Biochemist: What is the target, and where is the site?

Structural biologist: It is a DUF559 domain-containing protein from Eubacteriales, possibly just one domain of it. The site is mostly loop, mixing charged and hydrophobic residues, with some neighbouring strands. All structures and outcomes here are computed, not measured.

Biochemist: The target sequence is: MTQDKIRQMLEELEIPFRYHHFSQKEMEDIPLPIAVWIIPGTENFHADGQTYHRIRKLEIELYTDDKDWELEEKLENILTKHGIAWEQTASEWLQSEKMWESLYEMEV

The starting antibody Fv is: VH: QVQLVQSGAEVKKTGSSVKVSCKASGYTFTTSVIHWVRQAPGQALEWMGHFDPAQDRTKYNDKFKGRVTLTVDRSMSTAYMELSSLRSEDTAMYYCKTQYGNREYWGQGTMVTVSS VL: DIVMTQSPDSLAVSLGERATINCKSSQSVYDKVFLGDALTWYQQKPGQPPKLLIYWASNRASGVPDRFSGSGSGTDFTLTISSLQAEDVAVYYCQNSGINTRTFGQGTKVEIK

Predicted starting complex, target first:
Amino acid sequence: MTQDKIRQMLEELEIPFRYHHFSQKEMEDIPLPIAVWIIPGTENFHADGQTYHRIRKLEIELYTDDKDWELEEKLENILTKHGIAWEQTASEWLQSEKMWESLYEMEV
Amino acid sequence: QVQLVQSGAEVKKTGSSVKVSCKASGYTFTTSVIHWVRQAPGQALEWMGHFDPAQDRTKYNDKFKGRVTLTVDRSMSTAYMELSSLRSEDTAMYYCKTQYGNREYWGQGTMVTVSS
Amino acid sequence: DIVMTQSPDSLAVSLGERATINCKSSQSVYDKVFLGDALTWYQQKPGQPPKLLIYWASNRASGVPDRFSGSGSGTDFTLTISSLQAEDVAVYYCQNSGINTRTFGQGTKVEIK
């Protein structure tokens, strides 16, 4: 799956999402819920602007004010619609951040 | 030009409610979160909560324990803050604020005076 | 939740001299989503709403003079005015601007000596 196809798929979620992290230069106040997506082992890949054509593994991090069953189901349905076998690897309250984190791993 | 214009000063009795308006112009109302911040005379700033008009979601400062209600009227590009069960310590300047582009915009403030 | 403590409460500085304001948080204001410290500095003059100076601990807002700078990480932060000007007389606030907690310091009044 290509980067562009992953981005197009994540747009269906209709929440803010960014690769790896949100930029500190973005002054815009971005409230929860939000998502982050990561290609494991490619931390420098994004910085040089190269397109990664054969993405095999994908991680998605979902951050919400509380456990959001409806939003998690929406993400899971989007992934299933695109033929992706996903696994939720964690879903937990982050006490220090006062937010819920739901983690997904998949092969794309 | 982005602008936030708030309603005029209010004088209220303890136990009543106040509703402050914040009319936004110069940008697409649903693209930015509206925050409410108050400041009692001579005191520090205090965040009250925010409304996300894009997702129709709110977040409140727990200190207010359901006394604050944040709403919007999208057709009028206007945000509202309602504070109920008013106490004398609720006497303060109330501000709305938003961020758009790389700038932050504040309303002019609404003075709310609560007396018995 | 997160308490923001500024020091000093007031500061008198001669024109052209350096002003330094400290802000300490009761716990880390690091945001793992933005990979940075969610620490904001405001300036407020009498009868005016606050004006944004610094966001993400060290980023200067648009139109803010170069004499203003923010530094620090974790729980300890500093606002520096390298050469105080007459128009810099104001109260300065730090804020934890984290997603779920937004608390202000008590303020630091800066005056000309």

Numbering is sequential along each chain. H: and L: mark the heavy and light chains, and unprefixed residues are the target's.

In CDR-H3, H:Gln99 hydrogen-bonds to the Asp29 backbone, while H:Gly101 has no lasting contact. Does H:Gln99→Ala + H:Gly101→Lys do anything to binding?

Structural biologist: Yes, it is predicted to weaken it. Both new residues only graze the target, and H:Lys59 loses its salt bridge to Asp65. Neither mutation can be blamed alone. The starting design remains the baseline.

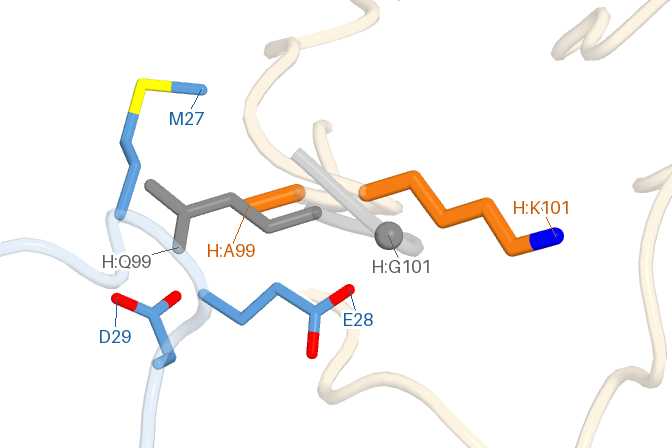
H:Gln99→Ala + H:Gly101→Lys near Met27, Glu28 and Asp29, with old side chains gray, new ones orange and target residues blue. Dashes in these pictures mark polar contacts in a single prediction; the text follows the consensus of the predictions, so the two can differ.

Biochemist: L:Phe34 in CDR-L1 rests against Phe22 and Ser23, its backbone bonding to Gln24. How would you categorise L:Phe34→Tyr?

Structural biologist: Strongly affinity-reducing, as predicted on this baseline. No reliable pose emerges, so contacts cannot explain why one hydroxyl matters so much.

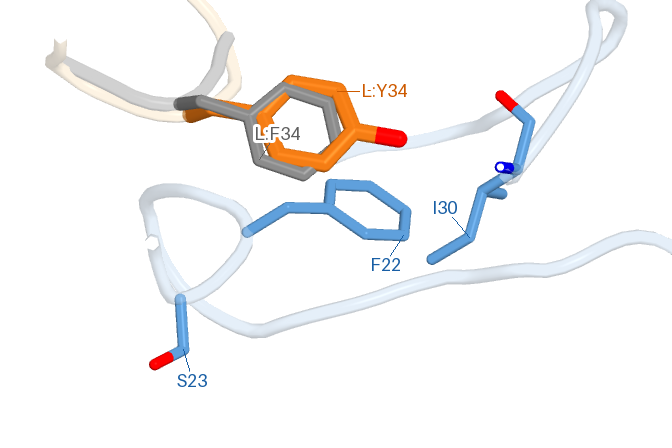
L:Phe34→Tyr overlaid on the baseline pose, with Phe22, Ser23 and Ile30.

Biochemist: Next door, L:Leu35 contacts His21 and also bonds to Gln24 through its backbone. Is the binder improved by H:Gln99→Asn + L:Phe34→Tyr + L:Leu35→Glu?

Structural biologist: It appears not; predicted binding worsens greatly. Again the pose is uncertain, and the tyrosine alone already has that effect.

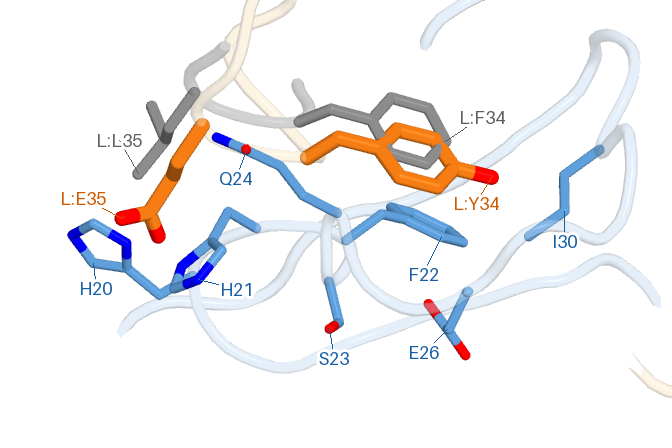
L:Phe34→Tyr + L:Leu35→Glu overlaid on the baseline pose, with His21, Phe22 and Gln24.

Biochemist: H:Arg57 in CDR-H2 contacts Pro33 and pairs with Asp68; L:Arg102 in CDR-L3 pairs with Asp29. Is H:Arg57→Leu + L:Leu35→Asn + L:Arg102→Tyr a gain-of-affinity mutant?

Structural biologist: No, it reduces predicted affinity. The antibody docks differently, with L:Asn35 at Lys81 and His82, L:Tyr102 at Met1, and H:Leu57 disengaged. Losing those salt bridges and the leucine's packing together may unseat it.

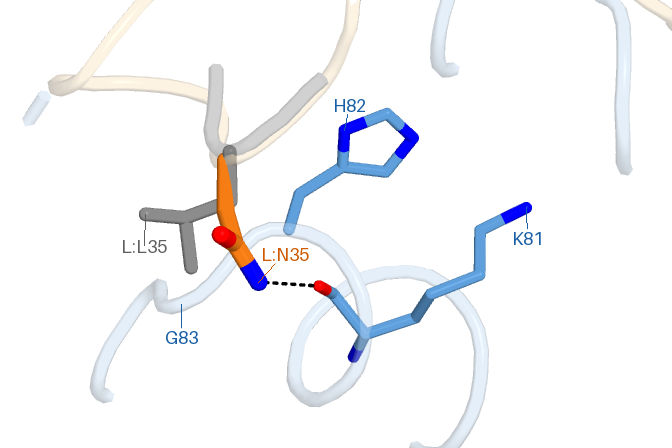
L:Leu35→Asn near Lys81 and His82, with the old binder overlaid on the mutant's pose.

Biochemist: H:His50 in CDR-H2 only brushes Pro31. Does H:His50→Val + L:Phe34→Val affect binding?

Structural biologist: Yes, it is predicted to weaken it sharply. H:Val50 is out of reach, L:Val34 contacts Phe22 and Gln24 but not Ser23, and the H:Arg57 bridge to Asp68 goes. The smaller side chains may underfill the interface.

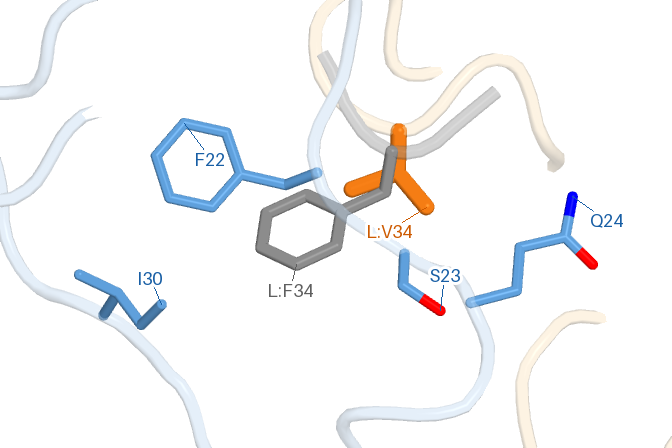
L:Phe34→Val beside Phe22, Ser23 and Gln24.

Biochemist: L:Asp31 in CDR-L1 has no consistent partner, and H:Gln99 still bonds to Asp29. Categorise H:Gln99→Asn + L:Asp31→Ser.

Structural biologist: Affinity-enhancing in the prediction, and it becomes the baseline. H:Asn99 lies against Asp29, L:Ser31 skims Glu97, and L:Thr101 gains contact with Glu97, although H:Lys59 lets go of Asp65. Removing a negative charge near Glu97 may help, but neither mutation is isolated.

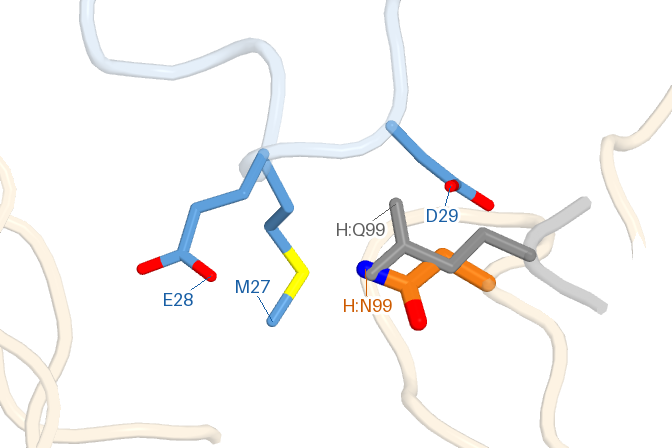
H:Gln99→Asn beside Met27, Glu28 and Asp29.

Biochemist: L:Gly36 just reaches Gln24, and L:Phe34 still sits against Phe22 and Ser23. Is the binder improved by L:Phe34→Ile + L:Gly36→Asp?

Structural biologist: It appears not; predicted binding hardly changes. L:Ile34 contacts Phe22, Gln24 and Ile30, and L:Asp36 meets Gln24. The heavy chain trades contacts at Pro31 and Pro33 for others nearby, perhaps evening things out.

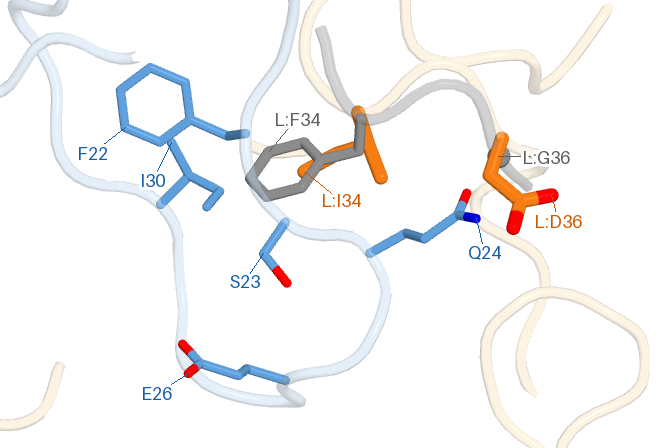
L:Phe34→Ile + L:Gly36→Asp with Phe22, Gln24 and Ile30.

Biochemist: L:Val33 in CDR-L1 bonds backbone to backbone with Phe22 and nestles against Phe22 and Tyr63, while L:Leu35 holds His21 and Gln24. Does L:Val33→Phe + L:Leu35→Ser gain affinity?

Structural biologist: No, predicted affinity falls steeply. The pose changes: L:Phe33 additionally reaches Ile30, Glu97 and Met99, but the backbone bond is gone and L:Ser35 is detached. The ring may be too bulky, or the leucine missed.

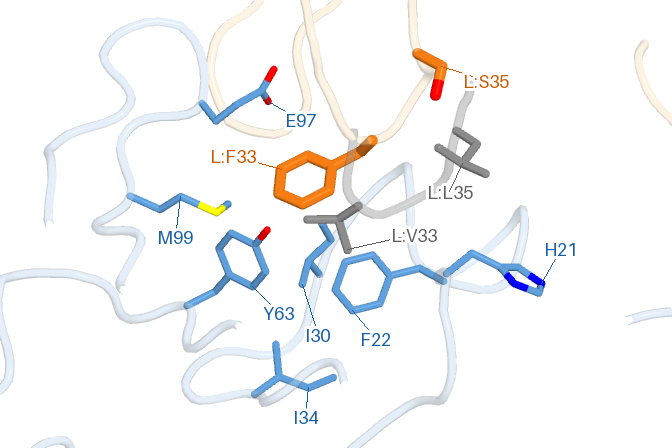
L:Val33→Phe + L:Leu35→Ser with His21, Phe22, Tyr63 and Met99.

Biochemist: H:Thr58 grazes Asp65, and L:Thr101 in CDR-L3 contacts Glu97 and Lys98. Does H:Thr58→Ile + L:Thr101→Glu change binding?

Structural biologist: Yes, it is predicted to weaken it. H:Ile58 stays marginal. L:Glu101 forms a salt bridge with Lys98 but leaves Glu97, possibly through repulsion, and L:Leu52 and L:Tyr55 lose Met27. A new salt bridge need not mean a net gain.

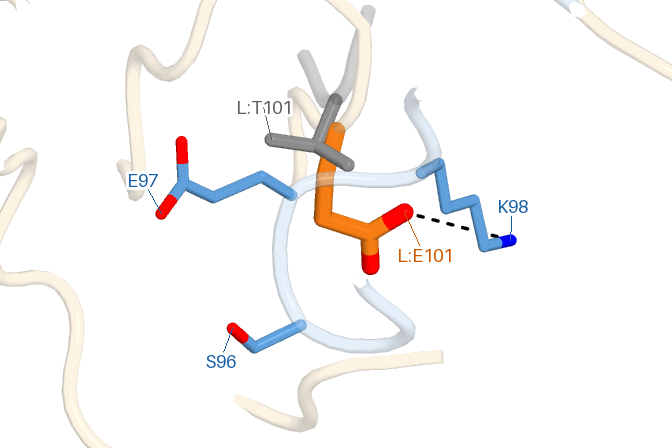
L:Thr101→Glu beside Glu97 and Lys98.

Biochemist: H:Asn102 in CDR-H3 lightly touches Lys25 and Met27. Categorise H:Asn102→Arg.

Structural biologist: Affinity-neutral, by prediction. Arginine stays just as peripheral, which probably explains it, though L:Leu52 slips off Met27.

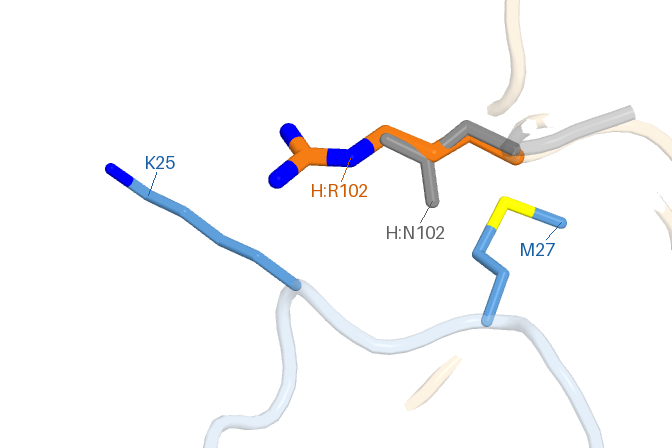
H:Asn102→Arg near Lys25 and Met27.

Biochemist: H:Asn99 lies against Asp29. Is the binder improved by H:Asn99→Ala?

Structural biologist: It appears not; the prediction barely moves. Alanine only skims Met27, Glu28 and Asp29, so the asparagine's contact seems to contribute little here.

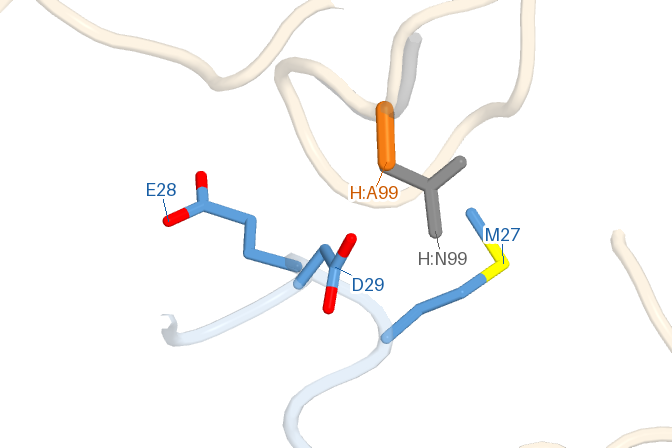
H:Asn99→Ala near Met27, Glu28 and Asp29.

Biochemist: H:Asp52 contacts Pro31, L:Gly36 brushes Gln24, and framework L:Tyr55 rests on Met27. Is H:Asp52→Tyr + L:Gly36→Ala + L:Tyr55→Val a gain-of-affinity mutant?

Structural biologist: No, predicted affinity is essentially unchanged. H:Tyr52 keeps Pro31 and L:Ala36 meets Gln24, while L:Val55 falls short of Met27 and L:Leu35 loses its backbone bond. Gains and losses may cancel.

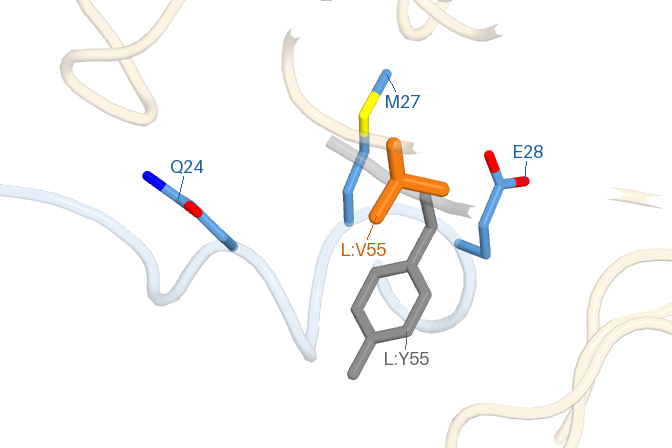
L:Tyr55→Val with Gln24, Met27 and Glu28.

Biochemist: L:Asn100 in CDR-L3 lies against Lys98 and hydrogen-bonds to its backbone and to Asp65. Does L:Asn100→Leu do anything to binding?

Structural biologist: Yes, it is predicted to weaken it greatly. Leucine contacts Leu32, Asp65, Lys98 and Met99 but cannot make those side-chain bonds. A greasy group probably suits this charged spot poorly.

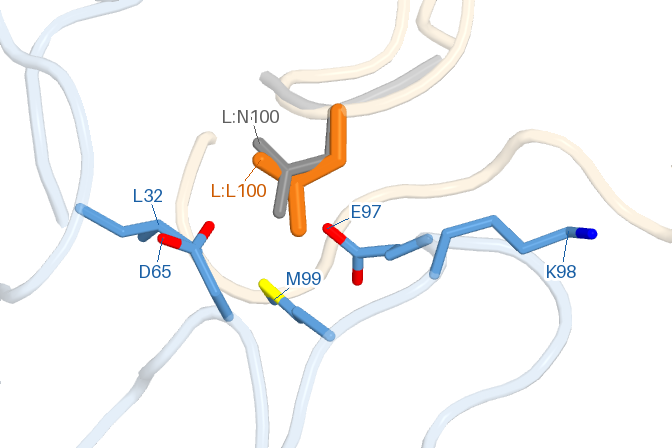
L:Asn100→Leu among Leu32, Asp65, Lys98 and Met99.

Biochemist: L:Phe34 retains its contacts with Phe22, Ser23 and Gln24. Categorise L:Phe34→Tyr on the present baseline.

Structural biologist: Affinity-enhancing in this prediction, and it is carried forward. Tyrosine makes the same contacts, so they do not explain the gain. The same mutation fares very badly on the starting design, suggesting that its effect depends on H:Asn99, L:Ser31 or both.

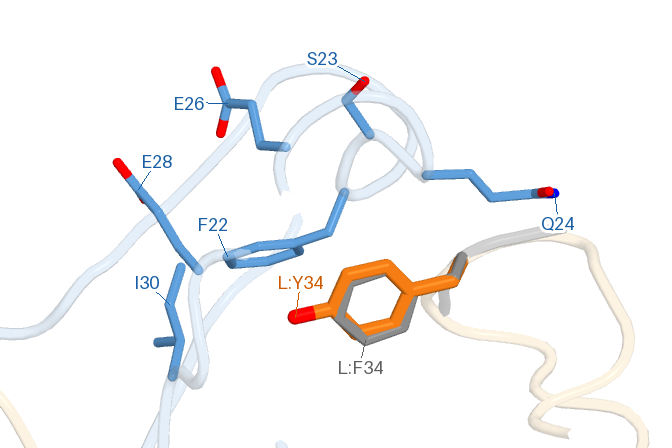
L:Phe34→Tyr with Phe22, Ser23 and Gln24.

Biochemist: H:Gln55 in CDR-H2 grazes Ile15, Pro16 and Pro33, H:Thr58 now has no stable contact, and H:Arg103 brushes Met27. Is the binder improved by H:Gln55→Arg + H:Thr58→Pro + H:Arg103→Gln?

Structural biologist: It appears not; predicted binding is about level. H:Arg55 lies against Pro16 and Pro33 and bonds to the Pro31 and Pro33 backbone, while the other two stay peripheral. H:Arg57 loses Pro33 and Asp68, perhaps offsetting that.

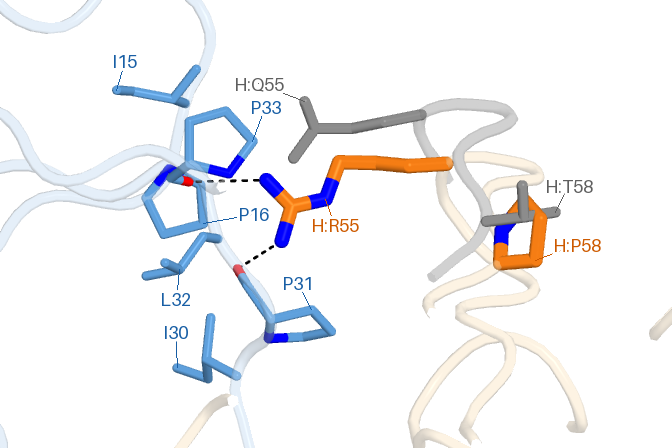
H:Gln55→Arg + H:Thr58→Pro near Pro16, Pro31 and Pro33.

Biochemist: Is H:Gln55→Arg alone, replacing that same grazing glutamine, a gain-of-affinity substitution?

Structural biologist: No, predicted affinity stays about the same. It again reaches Pro16 and makes those backbone bonds, while H:Arg57 switches from Asp68 to Asp65. The added bonds apparently bring little by themselves.

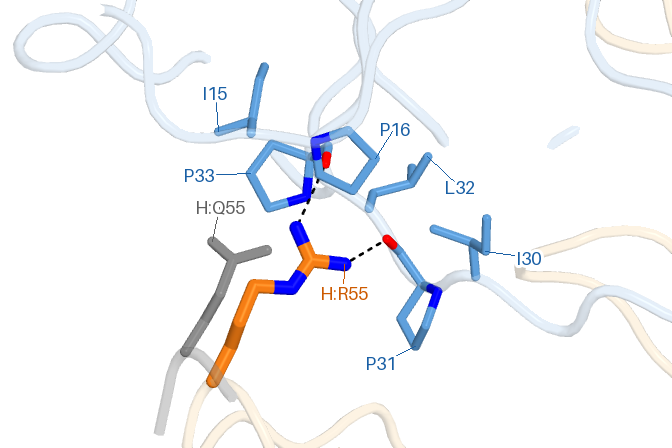
H:Gln55→Arg near Pro16, Pro31 and Pro33.

Biochemist: L:Ser31 skims Glu97, and L:Asn100 bonds to Asp65 and Lys98. Does L:Ser31→Asn + L:Asn100→Lys alter binding?

Structural biologist: Not really, it is predicted to be neutral. L:Asn31 brushes Asp29, and L:Lys100 keeps contact with Lys98 without the hydrogen bonds, while H:Lys59 regains Asp65. So leucine's penalty may reflect its hydrophobicity more than the lost bonds.

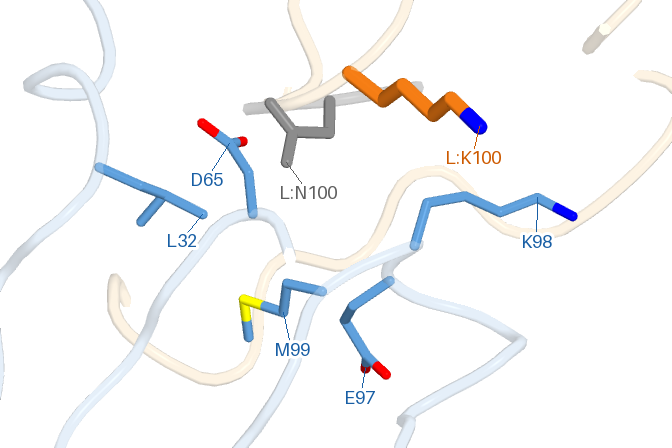
L:Asn100→Lys near Asp65, Glu97 and Lys98.

Biochemist: H:Gln55 still grazes the prolines, H:Glu104 in CDR-H3 just reaches Met27, and L:Arg102 pairs with Asp29. Categorise H:Gln55→Arg + H:Glu104→Gln + L:Arg102→Lys.

Structural biologist: Affinity-enhancing, as predicted, making it the baseline. H:Arg55 makes its backbone bonds, L:Lys102 keeps the Asp29 bridge, and H:Gln104 skims Met27 and Glu28. H:Lys97 now pairs with Glu28, though H:His35 releases Asp29. Removing an acid near Glu28 may help. Since H:Arg55 alone is neutral, the gain seems to need at least one of its companions.

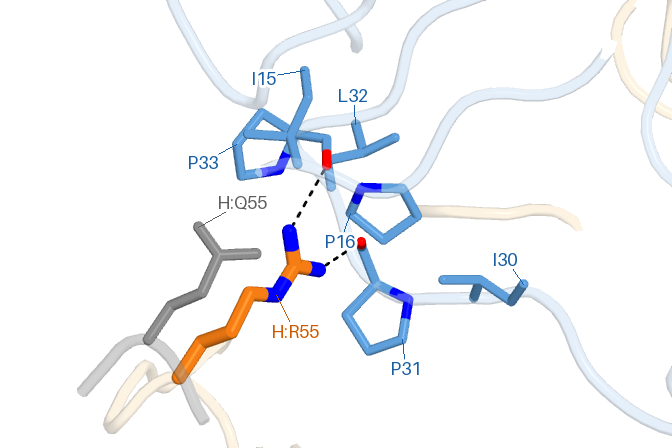
H:Gln55→Arg with Pro16, Pro31 and Pro33.

Biochemist: Which design is best overall?

Structural biologist: That last mutant, predicted to bind far better than the start, with a confidently modelled interface. It carries H:Gln55→Arg + H:Gln99→Asn + H:Glu104→Gln + L:Asp31→Ser + L:Phe34→Tyr + L:Arg102→Lys.

Its sequence is: VH: QVQLVQSGAEVKKTGSSVKVSCKASGYTFTTSVIHWVRQAPGQALEWMGHFDPARDRTKYNDKFKGRVTLTVDRSMSTAYMELSSLRSEDTAMYYCKTNYGNRQYWGQGTMVTVSS VL: DIVMTQSPDSLAVSLGERATINCKSSQSVYSKVYLGDALTWYQQKPGQPPKLLIYWASNRASGVPDRFSGSGSGTDFTLTISSLQAEDVAVYYCQNSGINTKTFGQGTKVEIK

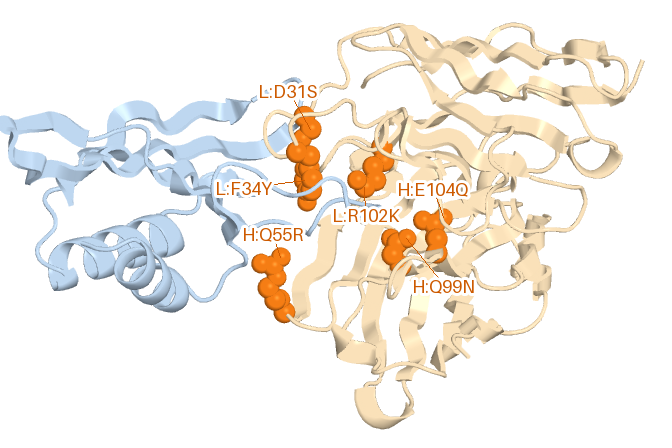
The final complex, with the target pale blue, the binder pale orange and side chains that differ from the start as orange spheres.

Biochemist: What does this target want from a binder?

Structural biologist: The predictions favor a CDR-L1 that grips the stretch from His21 to Gln24 through backbone hydrogen bonds and packing. That means compact valine at L:33, leucine at L:35, and a sizeable residue at L:34, where tyrosine does best, but only in the right background. In CDR-L3, they favor a polar side chain at L:100, by Asp65 and Lys98.

They also favor positive charges facing the target's acids: L:Lys102 at Asp29, H:Lys97 at Glu28, H:Arg57 at Asp65 and L:Lys32 at Glu101. CDR-H2 covers Pro31 and Pro33, and the light-chain framework covers Met27.

Avoid leucine at L:100. Be wary of bulk at L:33, valine at L:34, polar residues at L:35 and acids near Glu97 or Glu28, although that evidence comes from combined mutations. Extra contacts alone do not reliably improve predicted binding.